Side-chain recognition between a minibinder and Hsp20

The target is the heat-shock protein Hsp20 from Nocardiopsaceae.

Target sequence: MITEMNRISDTMSSIETSQAGERERGYADAWSPPTDILARGDDLVVRCEVPGVYEEDVAVSLSHGVLTISGERRRDDDDVVYYSSERYMGTFRRDISLPEEISENDIEASYGEGLLEVTVHGAANTAAPRKISVRRRKRQ

Starting minibinder sequence: SEEEFRRRQFRIYVRALSSDELRELLEENGIEYDDDDSRDDLIRYLLENFPRIRLKGDIMFIRIRRQ

Folding the sequences together gives this model.
């Protein structure tokens, strides 16, 4: 509740834009992968795109109703020269607020071809999940 | 093994935390740190104390299956 009120205030302040983002620094320099949240039958599905990320470099964790998808996209060796570099590399993180009371038996994750899917069985009809915006910062 | 899985996941998890989040986790586990310690220092303190780190709030690491 207080976090939602702060978000509304921050949204109105972000017309002032750069200062708000700088004020909220203290977050790790992690990029946020594109993520869909959808219902598939009775199941809640979080679908996250992290192309080029090795399976062993991905973690999925759940604590206090917050699902965290985190990991690292490795950069090339030092023997390369970039003429253009637009892809975000290094540490990534995406937090999703989920309905509470999720049993370990009701959640599973799968990864392949740069697509991570987290399925929470039976959770489609309990409460609307949302992406958590704990801190605002400019994309780099 | 289960411990190897949890250790790998824990390392990934903490490397994605902010400095404030790292400090909070250290404090929850009674691990001291200096105010001017770097983020990398804070991460190191947590990794050195694994598996004794207690993750409050019932943190679950979800196994990821290959598609």
């Amino acid at each position: 509740m207080i976090t939602e009120m702060n978000r509304i205030s921050d949204t109105m302040s972000s017309i002032e834009t750069s200062q708000a983002g700088e004020r909220e620094r203290g977050y790790a320099d992690a990029w946020s992968p594109p993520t869909d949240i959808l219902a598939r039958g009775d199941d809640l599905v979080v679908r996250c795109e992290v192309p080029g990320v090795y399976e062993e470099d991905v973690a999925v964790s759940l604590s206090h109703g917050v699902l965290t998808i985190s990991g690292e996209r490795r950069r090339d060796d030092d023997d390369v020269v970039y003429y253009s570099s637009e892809r975000y590399m290094g540490t990534f993180r995406r937090d999703i607020s989920l309905p509470e009371e999720i049993s370990e038996n009701d959640i599973e994750a799968s990864y392949g071809e740069g697509l991570l899917e987290v399925t929470v069985h039976g959770a489609a009809n309990t409460a609307a999940p949302r992406k958590i915006s704990v801190r605002r910062r400019k994309r780099q | 093994s289960e411990e190897e899985f949890r250790r790998r996941q824990f390392r990934i998890y903490v490397r994605a935390l902010s400095s404030d989040e790292l400090r909070e986790l250290l404090e929850e586990n009674g691990i001291e740190y200096d105010d001017d310690d770097s983020r990398d220092d804070l991460i190191r303190y947590l990794l050195e104390n694994f598996p004794r780190i207690r993750l409050k709030g019932d943190i679950m690491f979800i196994r990821i299956r290959r598609q």

All structures and binding effects described here are predicted by computation, and none has been measured in a laboratory.

The starting design serves as the current lead for the first variant, Q9M/I62G/Q67K. Binder Gln9 hydrogen-bonds to the backbone of target Val58 and Val60, binder Ile62 rests against target Val60, Ile107 and Glu108, and binder Gln67 hydrogen-bonds to target Ser110. The variant is predicted to bind more weakly and is set aside. Backbone pairing survives, but the side-chain hydrogen bonds and the isoleucine's packing disappear, and any of these losses could be responsible.

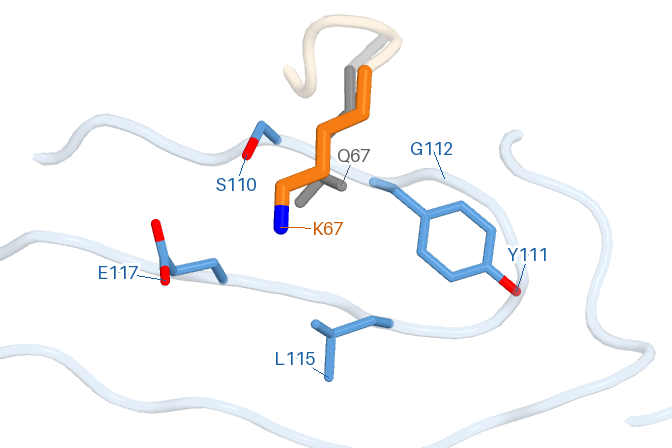
Q67K beside target Ser110, Tyr111 and Gly112, with the old side chain gray, the new one orange and target residues blue. Here and below, any dashes link polar atoms that lie close in one sampled model; the discussion ignores those that don't recur across predictions.

E21F/R63K/Q67I alters binder Glu21, which forms a salt bridge with target Arg93, binder Arg63, which grazes target Ala109, and Gln67 again. The calculation strongly disfavors it. The new Phe21 lies against target Gly26, and nearby binder residues engage target Gly26 to Ala28, while binder Ala16 lets go of Arg93. These gains probably cannot repay the lost hold on Arg93 and the missing hydrogen bond to target Ser110.

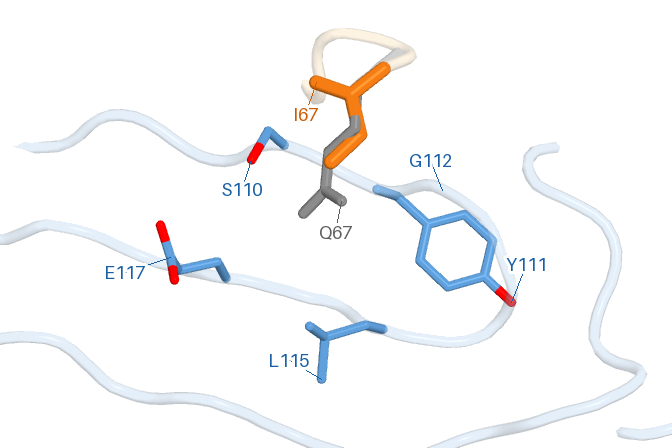
Q67I near target Ser110, Tyr111 and Gly112.

I12L changes a residue in the binder's first helix that sits against target Asp57, Val58, Ala59 and Ser70. Predicted binding is essentially unchanged, and the current lead keeps Ile12. Leucine covers nearly the same patch, exchanging Ser70 for Gly71, so this surface seems to accept either branching pattern.

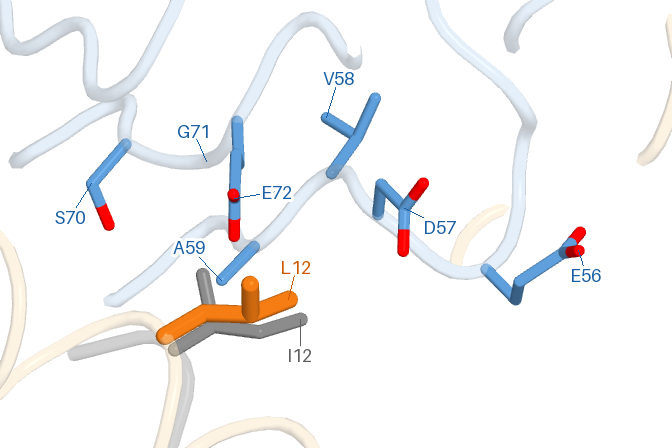
I12L among target Asp57, Val58, Ala59, Ser70 and Gly71.

I64V shortens a side chain in the binder's tail that contacts target Val58, Val60, Ala109, Ser110 and Tyr111. The substitution is computed to be neutral and is not retained. Valine keeps Ala109 to Tyr111 but falls short of the target's valines, suggesting that isoleucine's extra carbon adds little.

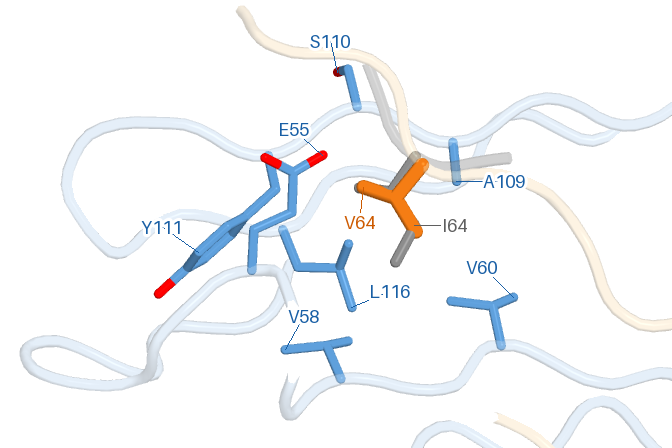
I64V with target Val58, Val60 and Ala109 to Tyr111.

In S18N/I62E/R65V, binder Ser18 starts against target Tyr27, Ile62 against the patch around target Val60 and Ile107, and Arg65 in backbone pairing with target Ala109 and Tyr111. By the model, this variant is less likely to bind. Asn18 makes only glancing contacts, Val65 preserves the pairing, and Glu62 still lies on Val60 and Ile107. Placing a carboxylate on nonpolar groups, close to target Glu104 and Glu108, is a plausible cost, though it is not tested alone.

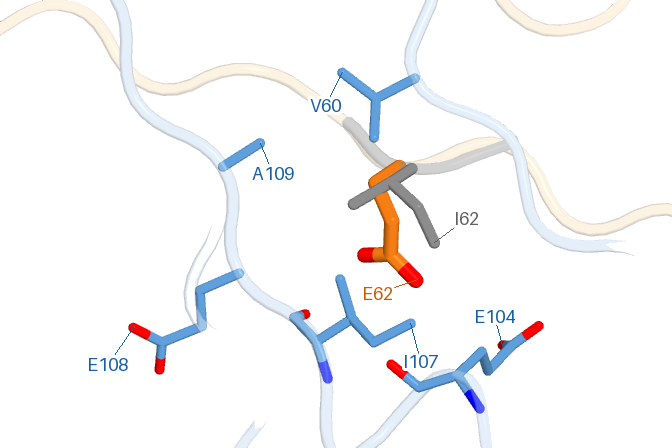
I62E beside target Val60, Glu104, Ile107 and Glu108.

E24R/K56N/I64V combines the shorter tail residue with changes at binder Glu24, which has no lasting target contact, and binder Lys56, which brushes target Ser63 and His64. The modelled interface neither improves nor deteriorates, so the current lead stands. Arg24 remains unengaged, Asn56 grazes His64, Val64 reaches target Leu116, and binder Arg39 meets target Ala28. Positions 24 and 56 are probably too peripheral for these changes of charge to matter.

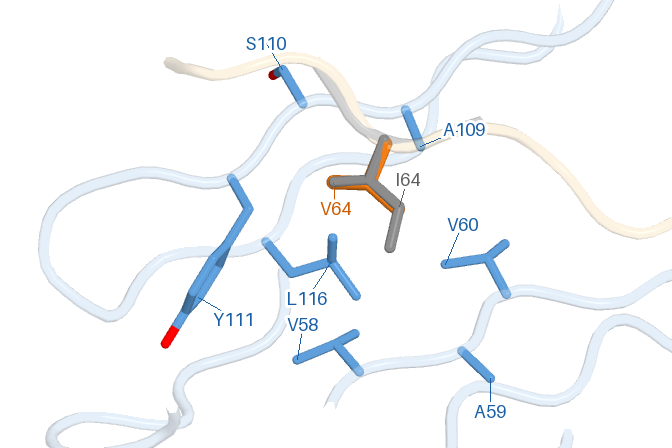
I64V near target Ala109, Ser110, Tyr111 and Leu116.

Q9H/Y13P/I64F replaces the binder's hydrogen-bonding Gln9, its well-packed Ile64, and its Tyr13, which lightly touches target Ser61 and Ser70. The result is computed to be highly unfavorable. The variant cannot be placed reliably on the target, so its contacts are unknown. Proline may disrupt the first helix, and phenylalanine may be too bulky for a site that accepts isoleucine or valine, but the effects cannot be separated.

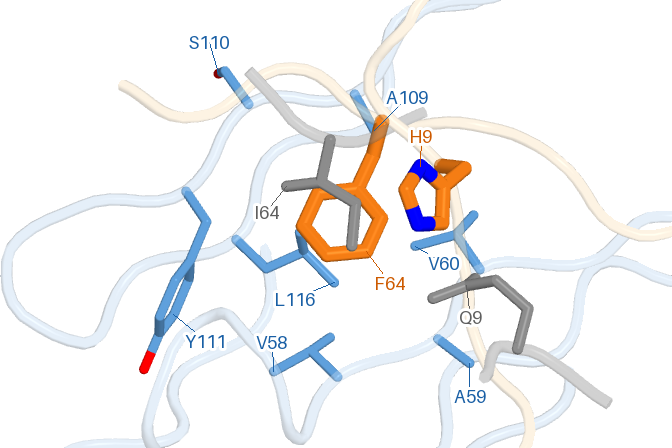
I64F and Q9H laid onto the earlier design's pose, with target Val58, Val60, Tyr111 and Leu116.

I59V trims a binder loop residue lying against target Ser61 and Ser63. The calculation shows no clear preference, and Ile59 stays. Valine keeps only Ser63, to which the backbone of binder Gly57 now hydrogen-bonds. The small loss and gain may offset each other.

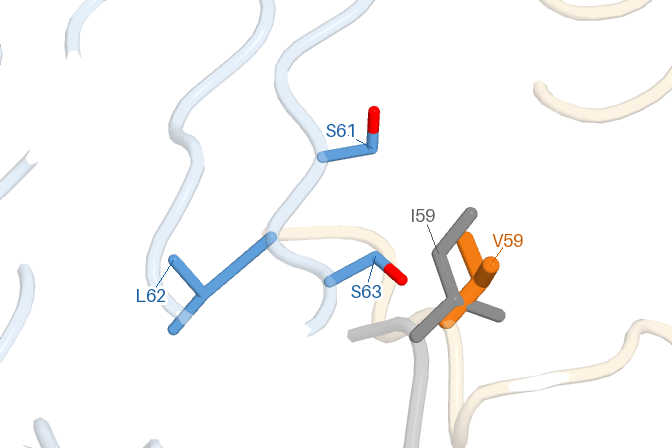
I59V alongside target Ser61, Leu62 and Ser63.

G57L adds a side chain in the same loop, where binder Gly57 skims target Ser63 and His64. This variant is predicted to bind more tightly and becomes the current lead. The contacts do not explain why: Leu57 has no stable partner on the target, and binder Gln67 loses touch with target Gly112. One possibility is that replacing a flexible glycine steadies the loop leading into the binder's strand.

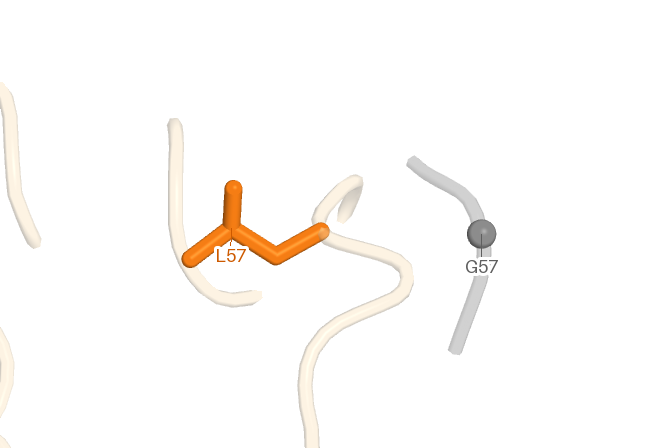
G57L, with the old binder laid onto the new pose and no target residue close enough to draw.

L57M then exchanges that unengaged leucine for methionine. Predicted affinity holds level, and Leu57 is kept. Methionine also makes no persistent contact, which fits an effect on the loop itself more than a specific fit to the target.

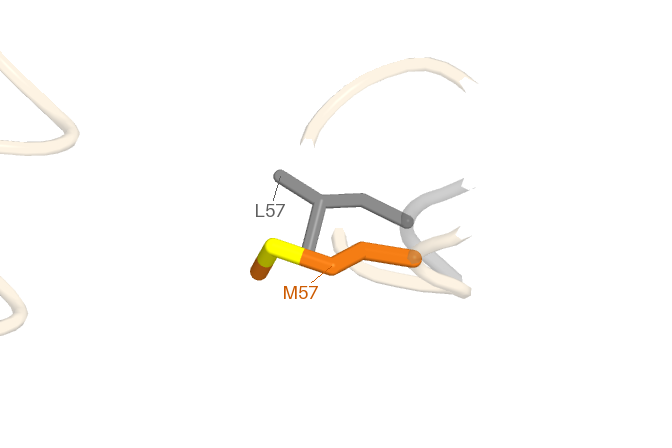
L57M, with no target residue near enough to be shown.

S19H/R39W/R65S affects binder Ser19, whose backbone bonds to target Gly26, binder Arg39, which rests on target Ala28, and the backbone-paired Arg65. The variant is about as likely to bind as the current lead, by the model, and is not adopted. His19 and Trp39 both meet target Tyr27, while binder Asp58 loses its hydrogen bonds to target Ser63 and His64. Ser65 keeps the pairing with target Ala109 and Tyr111, as valine did, so that pairing appears not to need arginine.

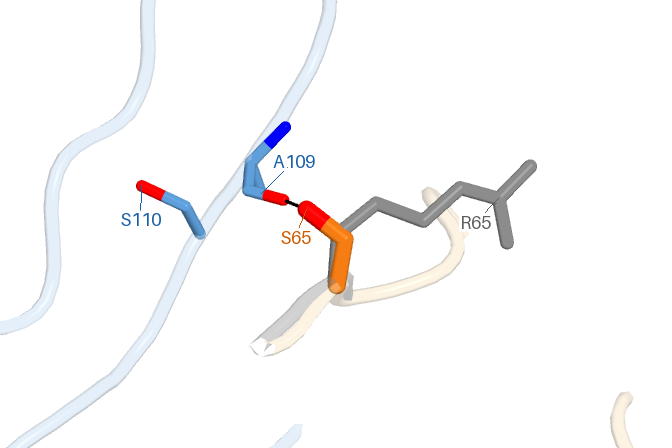
R65S next to target Ala109 and Ser110.

In A16K/S18K/R66S, binder Ala16 starts out touching target Arg93 and bonding to it through the backbone, binder Ser18 grazes the same region, and binder Arg66 forms a salt bridge with target Glu55. The modelled interface deteriorates sharply. Lys16 brings a positive charge close to Arg93, the binder shifts, and its Glu21 loses the salt bridge to that arginine. Lys18 finds no steady partner, while Ser66 hydrogen-bonds to Glu55. Repulsion at Arg93 is the likeliest cause, although the other substitutions may contribute.

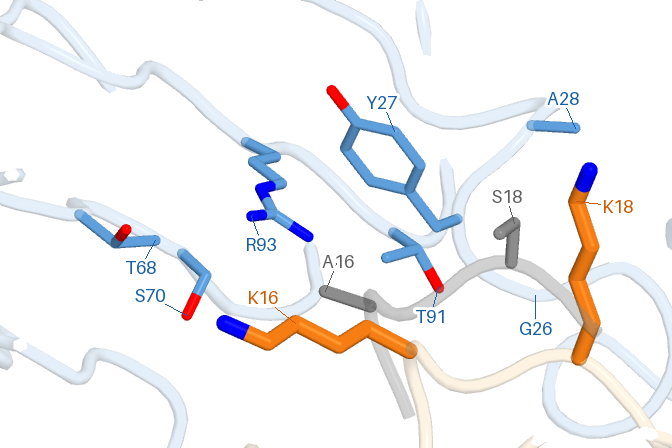
A16K and S18K with target Gly26, Tyr27, Ala28 and Arg93.

D58G removes a binder side chain that touches and hydrogen-bonds to target His64. The computed effect is negligible, and Asp58 remains. Gly58 hardly meets the target, but binder Leu57 gains a backbone hydrogen bond to target Ser63, and binder Tyr13 and Ile59 add packing, which may compensate.

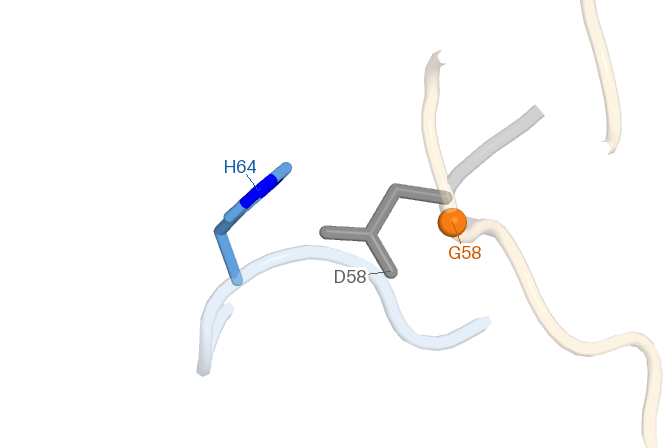
D58G beside target His64.

Q9S/L57M/R66H changes binder Gln9, bonded to the backbone of target Val58 and Val60, along with the unengaged Leu57 and Arg66, the partner of target Glu55. The calculation favors this variant, and all three substitutions pass into the current lead. Ser9 only brushes target Ala59, Met57 stays free, and His66 hydrogen-bonds to Glu55 in place of the salt bridge. These sparser contacts do not account for the gain. Since L57M alone was neutral, the benefit may come from position 9, position 66 or the combination.

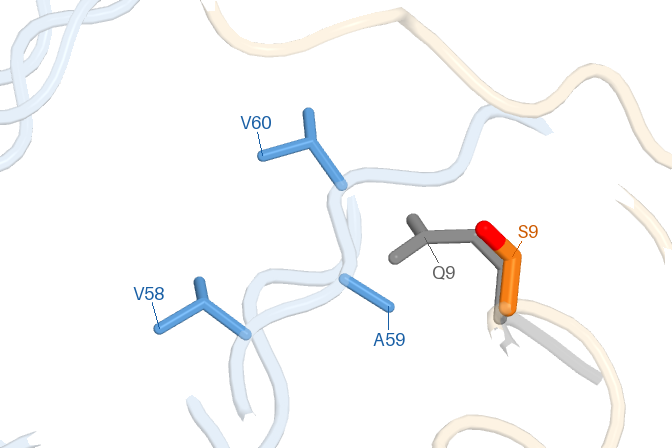
Q9S near target Val58, Ala59 and Val60.

D58G/M60R/I64V revisits binder Asp58, on target His64, and Ile64 in the tail, and also changes binder Met60, which pairs its backbone with target Leu62 and lies against Leu62 and Glu104. Binding is predicted to stay much the same, leaving the current lead in place. Arg60 keeps the pairing and trades its packing on Leu62 for a salt bridge with Glu104. That bridge and new backbone hydrogen bonds from binder Met57 may balance the reduced contact of Gly58 and Val64.

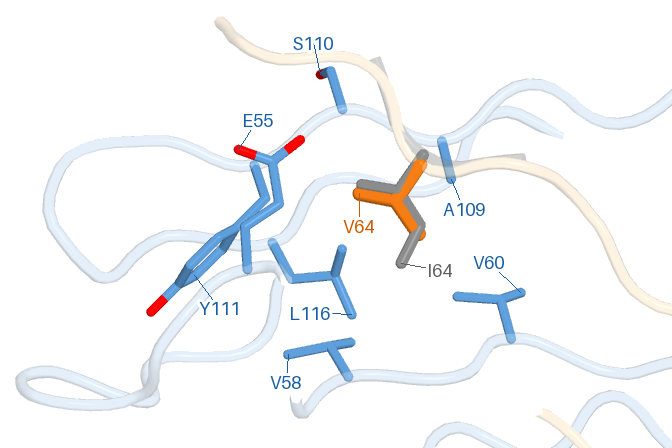
I64V among target Glu55, Val58, Val60 and Ala109 to Tyr111.

R8N replaces a binder arginine in the first helix that leans on target Glu56. The model finds binding no more or less likely, and Arg8 is retained. Asn8 hydrogen-bonds to the backbone of Glu56, so a positive charge seems dispensable here.

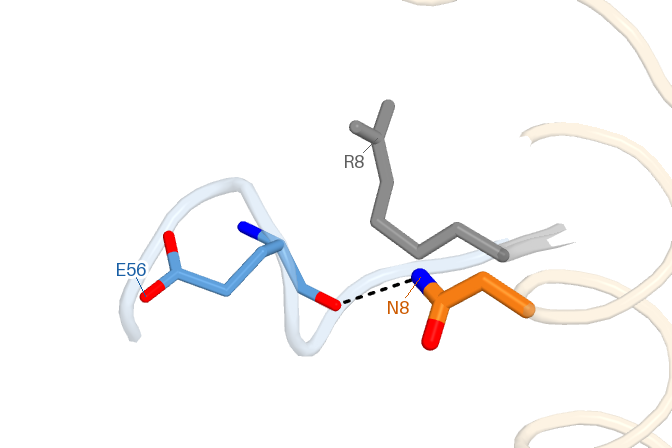
R8N next to target Glu56.

R15M replaces another arginine of that helix, one that forms a salt bridge with target Glu72. The substitution is computed to be unfavorable. Met15 merely grazes target Thr91, and a new contact between binder Ser18 and target Arg25 does not make up the difference. Methionine offers length without charge, so this single change points to the value of the salt bridge.

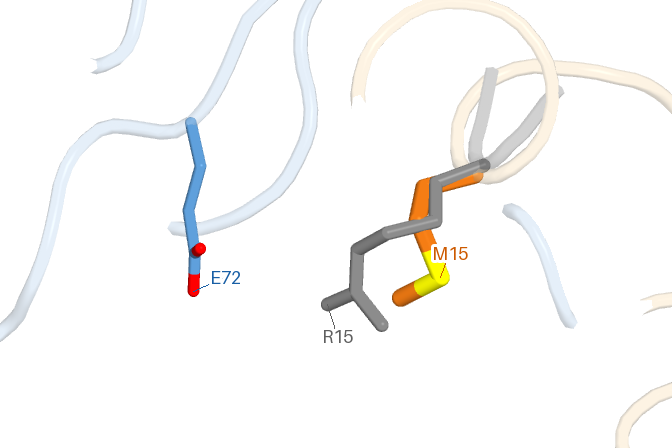
R15M beside target Glu72.

S9D/M60L/I62E alters binder Ser9, lightly touching target Ala59, and the binder's strand residues Met60 and Ile62, which pair with the backbone of target Leu62 and Val60. The variant is predicted to bind far more weakly. Asp9 remains marginal, Leu60 touches target Glu104 and Ile107 but loses its backbone bond, and Glu62 disengages. Added negative charge near an acidic, partly nonpolar surface may loosen the strand. Glu62 stayed paired in an earlier variant, so its companions probably share responsibility.

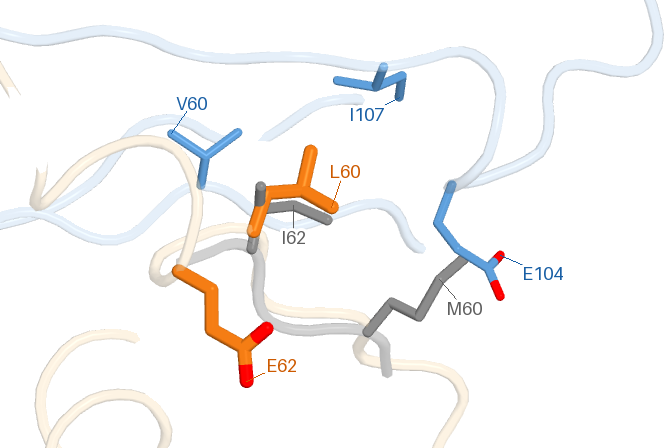
M60L and I62E with target Val60, Glu104 and Ile107, the old binder laid onto the new pose.

R23K/M60R/I64V changes binder Arg23, which has no regular target partner, together with Met60, on target Leu62 and Glu104, and the broadly packed Ile64. The calculation rates it level with the current lead, and it is not taken up. Lys23 stays clear of the target, Arg60 again bridges to Glu104, and Val64 holds target Val60 and Ala109 to Tyr111. The charge pair apparently stands in for the lost packing without surpassing it.

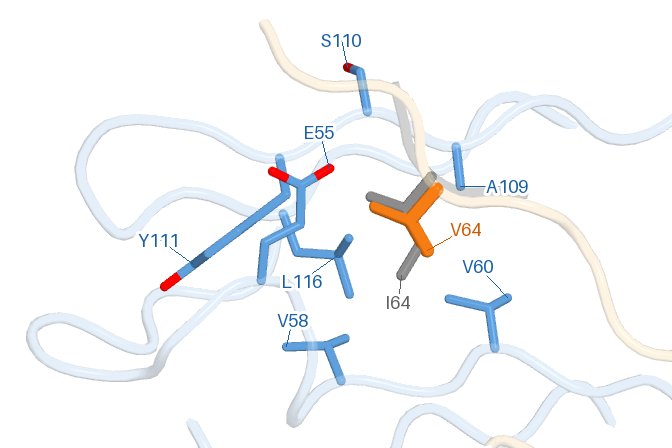
I64V with target Val60, Ala109, Ser110 and Tyr111.

The best design overall is Q9S/G57M/R66H relative to the start. It is predicted to bind far more tightly than the starting design, and its interface is modelled with confidence.

Final sequence: SEEEFRRRSFRIYVRALSSDELRELLEENGIEYDDDDSRDDLIRYLLENFPRIRLKMDIMFIRIRHQ

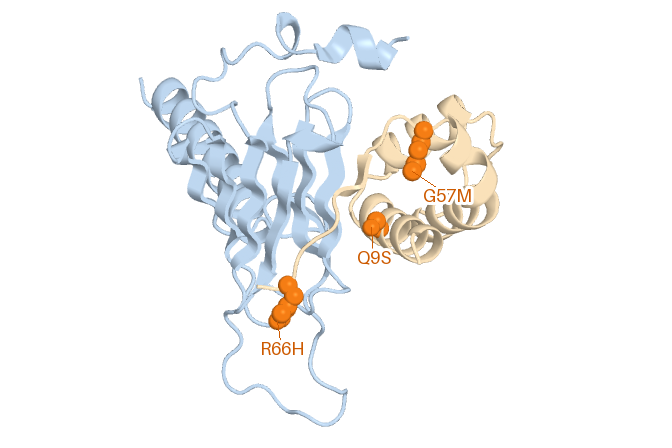
The whole final complex, with the target pale blue, the binder pale orange and the side chains that differ from the start as orange spheres.

Against this target, the predictions favor a binder whose strand pairs with the backbone of target Val60 and Leu62 and whose tail pairs with target Ala109 and Tyr111. Binder position 62 appears to need a nonpolar side chain such as isoleucine against target Val60 and Ile107. Positions 64 and 12 suit medium aliphatic residues, with valine tolerated at the former and leucine at the latter. Position 60 accepts methionine or an arginine that reaches target Glu104. Around this core, the predictions favor complementary charges, with binder Arg15 facing target Glu72 and binder Glu21 facing target Arg93, beside a small, uncharged residue at binder position 16. They also prefer leucine or methionine to glycine at binder position 57, and favor Ser9 together with His66, for reasons the contacts leave open.

The clearest thing to avoid is removing the charge at binder position 15. Other warnings come only from combined substitutions: glycine or glutamate at 62, lysine at 16, loss of Glu21, loss of the hydrogen bond from Gln67 to target Ser110, and a proline in the first helix accompanied by a bulky ring at 64.